The target is the single-stranded DNA-binding protein from Planococcaceae.

Target sequence: MNQVGIVGRLTKDPVTRVMNEGRVHTSFIVAISRNYKNQKGDVETDFVLCSTWGRPAHNVSKYCRKGSLVAVTGRLQSRHYDKDDGTRIYVTEVQGDQIRFLDKKKAAEEETARKQQEPQSEEDFDFQPPGTEQVNV

Starting binder: GPLSPALEKKEREIHAKLSEQMMEKMIKLIKENGGKADEKLFDKLGEALKKYMDAMAKAMNEAAANQ

The predicted pose of the binder on its target:
């Protein structure tokens, strides 16, 4: 059995990209407040990176916005890559199979907030794919 | 059409590396924000997520073009 369920709110609008061959990929971050306080009396928040593909990805991009309350059901996906020094890195991700929109009216109202004029992020962070120039064949 | 086994493996590796970098960035941003779940943190997470997804799409499209 590989099943995960989480309930929380999107930290920002979901991000969608259409890959080659028309595959739709949507990613979003779910903020989940714990139901207890720590020793300092604070309620901690867990931030969960979620990935969805295909029809669920299209639906998230259409119906979810910053602050949307969602229930995500899916699977833990284990992935790995090798570093240049031969070390293998394992990553465990949430793959969303079904996303339920628990606050659809709120999602529509948050659409108007997208016109805010916010400062841009710093430019000194870049993502890099695996360092091989020549891939398979 | 469907991905070849070799391309599918390459895409899994691209996804793993970029996701690991994204998770490391999330940890860094949360720590720098003092663990507060506020709009300043959310804005930074959103910008990182956009860059992550741009890098993912670019890398996967380039891998497919090299098949």
């Amino acid at each position: 059995m590989n099943q995960v369920g989480i309930v929380g709110r999107l930290t920002k609008d979901p991000v969608t990209r259409v890959m080659n061959e028309g595959r739709v990929h949507t990613s979003f971050i779910v903020a989940i407040s714990r139901n207890y306080k720590n020793q300092k009396g604070d309620v901690e928040t867990d931030f969960v990176l979620c990935s969805t593909w295909g029809r669920p990805a299209h639906n998230v991009s259409k119906y979810c916005r910053k602050g949307s309350l969602v229930a995500v059901t899916g699977r833990l996906q284990s992935r790995h890559y090798d570093k240049d020094d031969g070390t293998r890195i394992y990553v465990t991700e949430v793959q969303g199979d079904q996303i339920r929109f628990l606050d659809k009216k709120k999602a529509a109202e948050e659409e108007t907030a997208r016109k805010q004029q916010e400062p841009q992020s710093e430019e000194d962070f870049d993502f890099q794919p695996p360092g091989t120039e020549q891939v398979n064949v | 059409g469907p991905l070849s086994p070799a391309l599918e493996k390459k895409e899994r590796e691209i996804h793993a590396k970029l996701s690991e970098q994204m998770m490391e960035k999330m940890i860094k941003l949360i720590k720098e924000n003092g663990g507060k779940a506020d709009e300043k943190l959310f804005d930074k997470l959103g910008e990182a997520l956009k860059k992550y997804m741009d890098a993912m799409a670019k890398a996967m499209n380039e891998a497919a073009a090299n098949q």

Every structure here, like every gain, loss or tie in binding, is computed rather than measured.

Binder L49, in helix 2, rests against target V15, S27 and F28. If L49Y is introduced, what happens to binding?

Prediction: Binding decreases sharply, and the starting binder remains the working design. No reliable bound structure emerges. The site may suit leucine while lacking room for a larger ring with a polar hydroxyl.

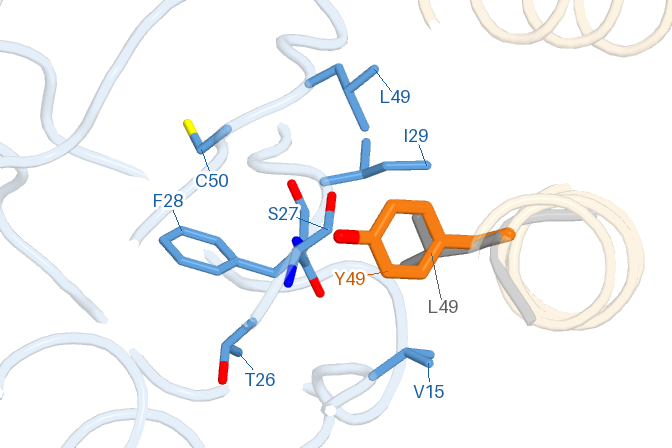
L49Y overlaid on the earlier pose near target V15, S27 and F28, with the old side chain gray, the new one orange and target residues blue. Each close-up shows one of several predicted models, with close polar atoms joined by dashes; the description keeps to bonds found in a majority of the models.

Binder M60, in helix 2, only grazes target M19 and W53. Would the M60F variant outcompete the working design for the target?

Prediction: Yes, plausibly it would, and M60F is carried forward. F60 settles against both residues, and binder L3 gains contact with target R23. The broad ring probably covers this hydrophobic patch better than methionine does.

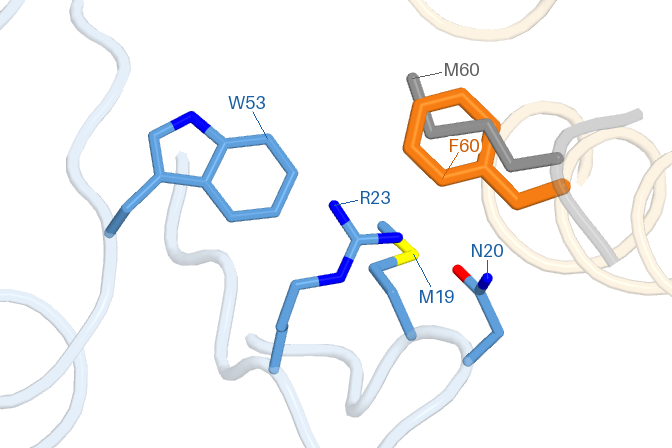
M60F beside target M19, N20, R23 and W53.

Binder E11, in helix 1, hydrogen-bonds to target N20 and forms a salt bridge with target R23. Is binding preserved in the E11Q variant?

Prediction: No, it is reduced. Q11 hydrogen-bonds to both partners, but the salt bridge is gone and binder L3 leaves target R23. Since glutamine is about the size of glutamate, the missing negative charge is the likely cause.

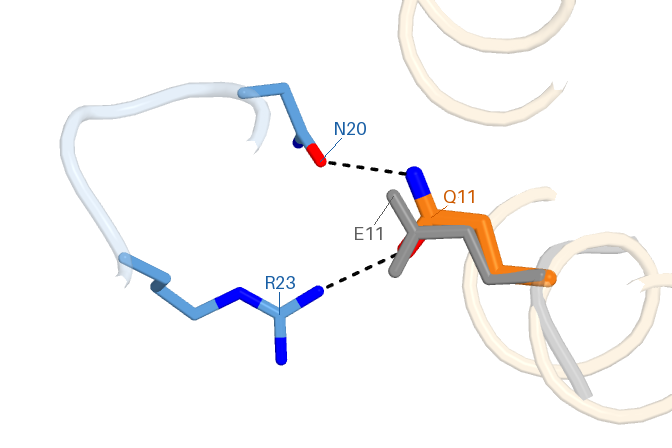
E11Q beside target N20 and R23.

In binder helix 2, E47 brushes target P119, while F60 lies against target M19 and W53. In which direction do E47D and F60H together shift affinity?

Prediction: Downward; affinity likely drops. D47 has no lasting contact, and H60 keeps target M19 but trades W53 for packing and a hydrogen bond with E21. Binder N61 gains contacts with target N20, while binder E11 loses its salt bridge and binder M22 leaves target L49. A smaller, more polar ring may suit the patch less well, though the two replacements cannot be judged separately.

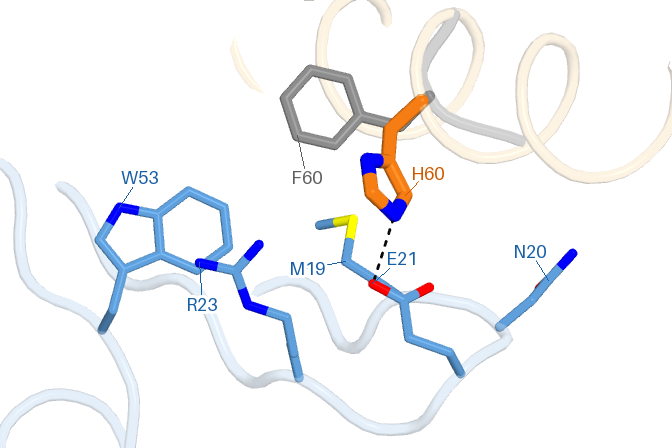
F60H among target M19, E21, R23 and W53.

Binder H15, in helix 1, touches target R79 and hydrogen-bonds to target E93. Would H15Y be worth keeping for binding purposes?

Prediction: Not especially; binding barely changes, so H15 stays. Y15 contacts target H25, W53, R79 and E93 and hydrogen-bonds to S51 and Q95. These richer contacts leave the tie unexplained.

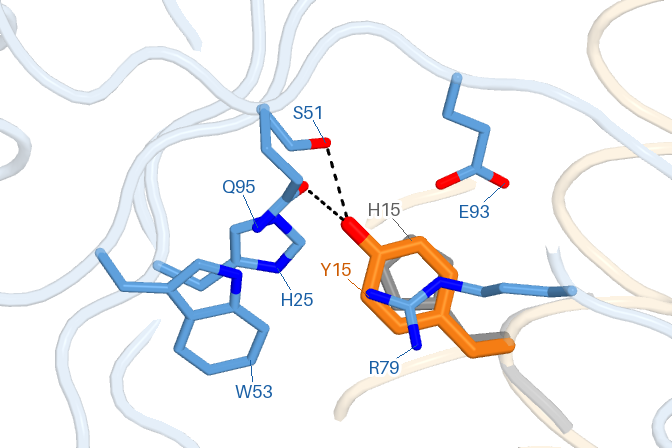
H15Y among target H25, S51, W53, R79, E93 and Q95.

Binder K17, in helix 1, lies against target Y81, Q128, P129 and P130. What happens to binding with K17M?

Prediction: Binding falls steeply, and the variant cannot be placed on the target with confidence. Methionine keeps a long side chain but lacks the charged tip, which may matter here, although no salt bridge points to why.

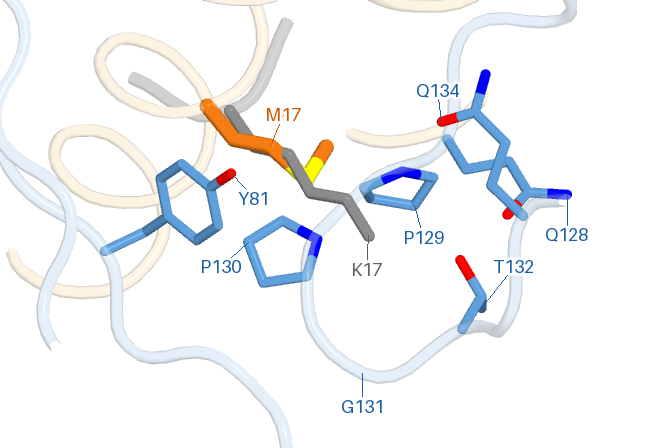
K17M overlaid on the earlier pose near target Y81, Q128, P129 and P130.

Binder E8, in helix 1, makes no lasting contact with the target. Would the E8Q variant outcompete the working design?

Prediction: Plausibly not; they look evenly matched, and E8 stays. Q8 also has no regular partner. Unlike at binder position 11, removing this charge breaks no salt bridge to the target, which probably explains the tolerance.

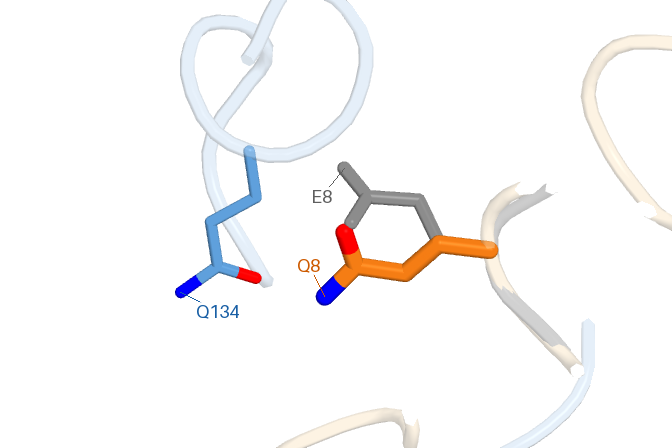
E8Q with target Q134.

In binder helix 1, A16 sits against target R79, H80 and Y81, and M23 against target L49, V91 and E93. Is binding preserved with A16M and M23Y together?

Prediction: No, it weakens. M16 retains only target R79. Y23 contacts target L49, V91 and T92 and hydrogen-bonds to the T92 backbone, while binder E20 loses its hydrogen bond to target Y81. Added bulk at either position may disturb how the helix sits on the target's strands.

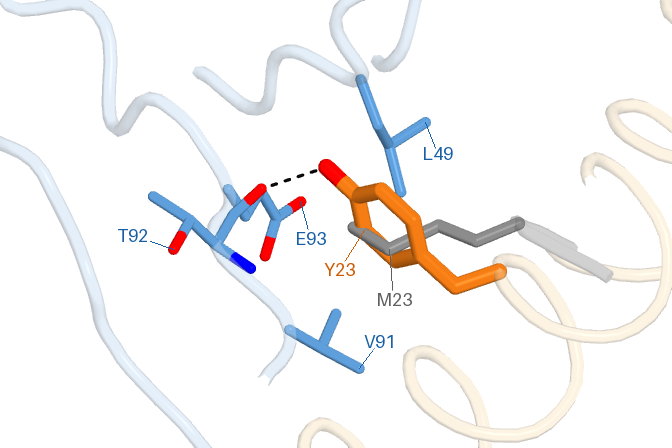
M23Y beside target L49, V91, T92 and E93.

Binder M53, in helix 2, reaches across target V15, R17, H25, T26 and S27. Which way does M53A move affinity?

Prediction: Downward; affinity likely falls. A53 keeps target V15 and R17 but no longer reaches H25, T26 or S27. Methionine's long, flexible side chain probably fills space that a methyl group leaves empty.

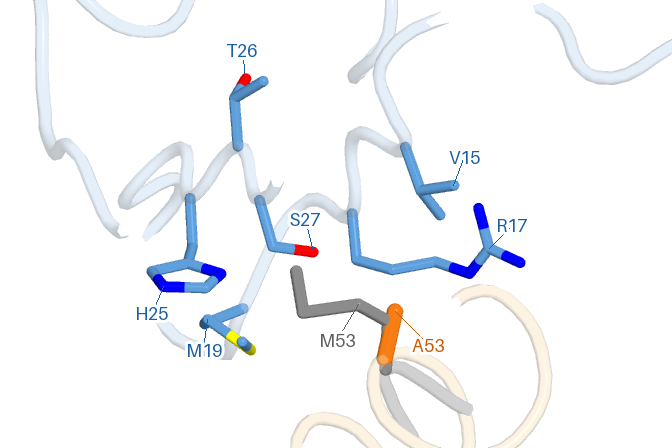
M53A beside target V15, R17, H25, T26 and S27.

Binder E20, in helix 1, lies against target Y81, I89 and V91 and hydrogen-bonds to Y81. If E20A were adopted, would it be worth keeping?

Prediction: Yes, binding improves, and E20A joins the working design. A20 only skims target Y81 and V91, so new contacts do not explain the gain. Holding a charged group against this largely hydrophobic surface may cost more than its hydrogen bond repays.

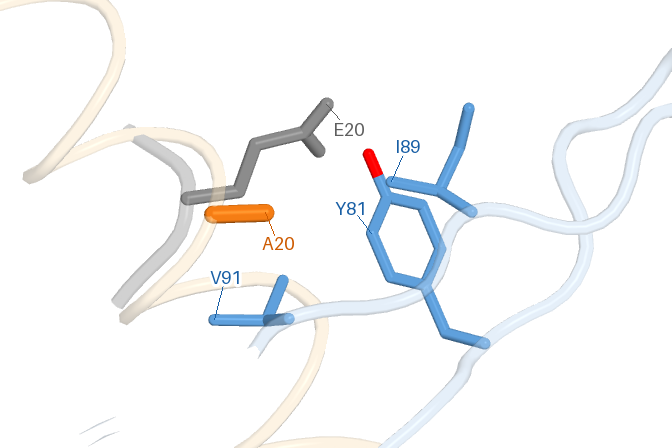
E20A beside target Y81, I89 and V91.

In binder helix 2, L41 leans on target F47, while E47 now has no regular partner. If L41Y and E47Y are both introduced, what happens to binding?

Prediction: Binding decreases greatly, with no dependable model of the complex. Tyrosine at binder position 41 might crowd target F47, but either replacement could be responsible.

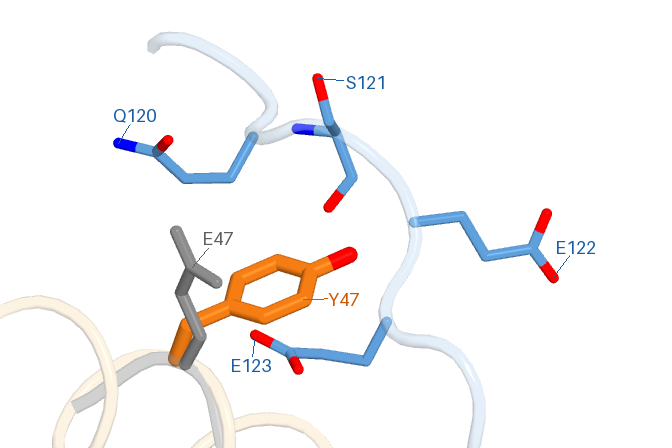
E47Y overlaid on the earlier pose near target Q120, S121, E122 and E123.

In the current model, binder F60 rests on target M19. Would the F60R variant beat the working design to the target?

Prediction: Plausibly not; the two look level, and F60 stays. R60 lies along target M19 and W53 and forms a salt bridge with E21, but also approaches the positive R23. Among other shifts, binder E11 loses its hydrogen bond to target N20 and nears the negative E21. Arginine's long chain may substitute for the ring while the electrostatic gains and costs cancel.

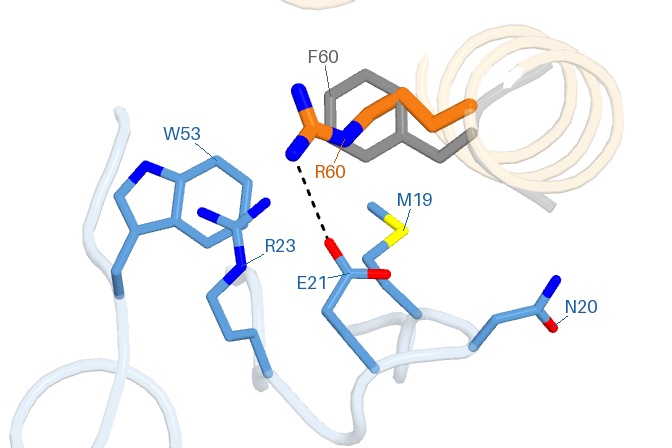
F60R among target M19, E21, R23 and W53.

Binder H15 hydrogen-bonds to target R79 and E93, and binder F42, in helix 2, contacts target T11, K12 and F47. Is binding preserved when H15Y and F42Y are combined?

Prediction: Preserved and improved, so both are carried forward. Y15 contacts target H25, W53, R79 and E93 and hydrogen-bonds to S51 and E93, while Y42 keeps the old ring's partners. Binder A20 meets target I89, binder E24 forms a salt bridge with target K83, and binder A16 loosens its contacts. H15Y alone is neutral in an earlier background and F42Y has no separate test, so neither can take sole credit.

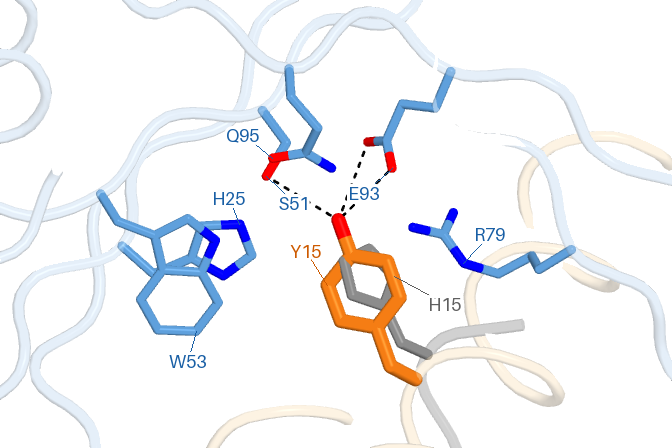
H15Y with target H25, S51, W53, R79, E93 and Q95.

Binder E11 holds its hydrogen bond to target N20 and its salt bridge with target R23. In which direction does E11R shift affinity?

Prediction: Downward, and likely by a lot. R11 forms a salt bridge with target E21 but puts a positive charge near target R23. Packing shifts elsewhere, with gains at binder F60 and N61 and losses at A20, M56 and A64. Turning attraction to R23 into repulsion probably outweighs the new pairing.

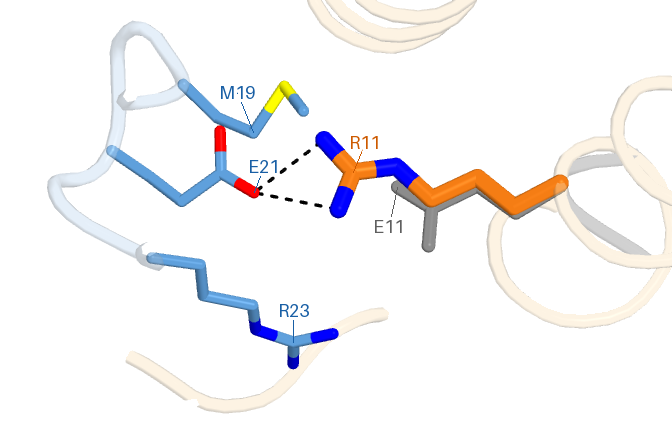
E11R near target M19, E21 and R23, with the old binder overlaid on the new pose.

Binder A37, in the loop between the helices, touches target T45. Would A37V be worth adopting for binding?

Prediction: No, binding declines severely, and no trustworthy bound arrangement is found. Branched valine may be too bulky for this contact, or may disfavor the backbone shape that the loop needs.

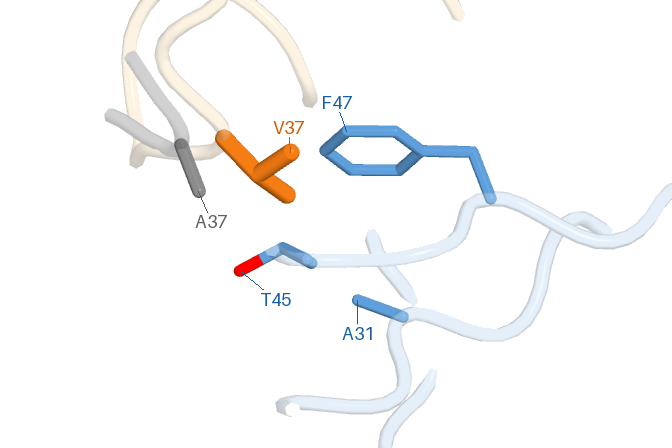
A37V overlaid on the earlier pose near target A31, T45 and F47.

Binder L49 contacts target V15, S27 and F28, and binder F60 contacts target M19. What happens to binding if L49Y and F60V are introduced together?

Prediction: Binding drops heavily, and the binder's placement becomes uncertain. L49Y alone has a similar effect on the starting binder, so it may be enough to explain the loss. The contribution of F60V is unresolved.

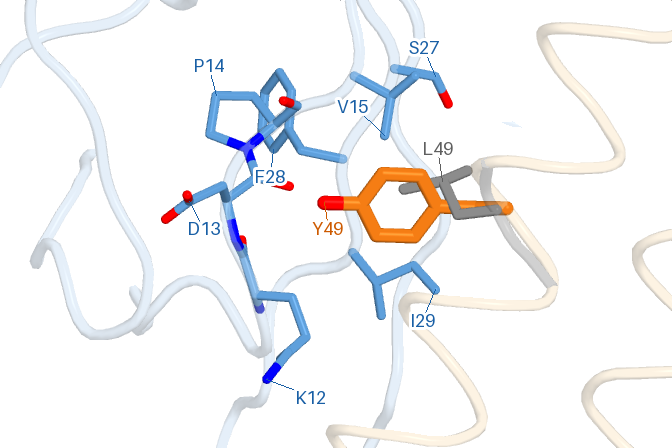
L49Y overlaid on the earlier pose near target V15, S27, F28 and I29.

Binder A16 now makes only glancing contact with target R79, H80 and Y81. Would the A16L variant outcompete the working design?

Prediction: No, plausibly it would lose. L16 settles against target R79, but binder Y15 loses its own packing there. The larger side chain seems to compete with its neighbor, which also fits the decline in the variant containing A16M.

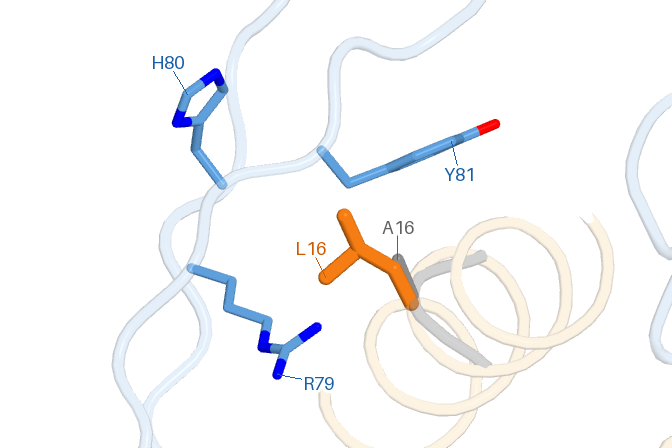
A16L near target R79, H80 and Y81, with the old binder overlaid on the new pose.

The carboxylate-bearing binder residue E11 pairs with target N20 and R23. Is binding preserved in the E11F variant?

Prediction: No, it is greatly reduced. F11 finds no lasting partner, and binder A20 leaves target I89, although binder M23 gains contact with target E93. Phenylalanine can supply neither the salt bridge nor the hydrogen bond. Together with E11Q and E11R, this suggests that the site needs a negative charge.

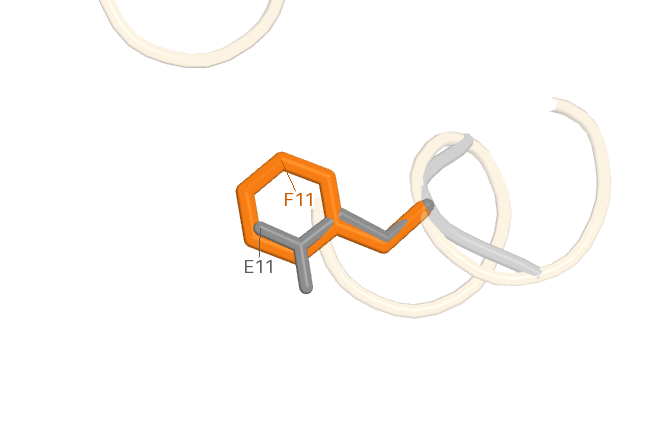
E11F with the old binder overlaid on the new pose and no target residue near enough to be drawn.

The best design overall carries H15Y, E20A, F42Y and M60F. It is predicted to bind far better than the starting binder, and its interface is modelled with confidence.

Final binder: GPLSPALEKKEREIYAKLSAQMMEKMIKLIKENGGKADEKLYDKLGEALKKYMDAMAKAFNEAAANQ

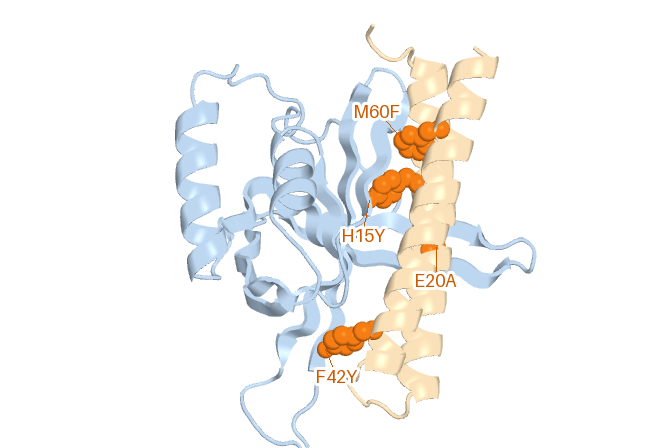
The final complex, with the target pale blue, the binder pale orange and the side chains that differ from the start as orange spheres.

The predictions favor two helices that lay hydrophobic side chains across the target's strands. On the binder, that means leucine at 49 against target V15, S27 and F28, a long methionine at 53 reaching target H25 to S27, and a large side chain at 60 over target M19, where phenylalanine and arginine fare similarly. Binder M23, M26, I30, L41 and L45 cover the area around target I29, F47 and L49, though none is tested alone.

Among polar contacts, the clearest computed preference is for glutamate at binder position 11, opposite target R23. At binder position 20, facing target Y81 and I89, alanine is favored over glutamate, and tyrosines at 15 and 42 are favored as a pair. Modelled salt bridges also join binder E24, E39, D43 and D54 to target K83, K66, K12 and R17, respectively, but their individual value is untested.

The predictions argue against enlarging binder A16 or A37, putting tyrosine at 49, shortening M53, exchanging K17 for methionine, or removing or reversing the charge of E11. They favor side chains that match the space and charge of their site, and extra contacts alone are no guarantee of a gain.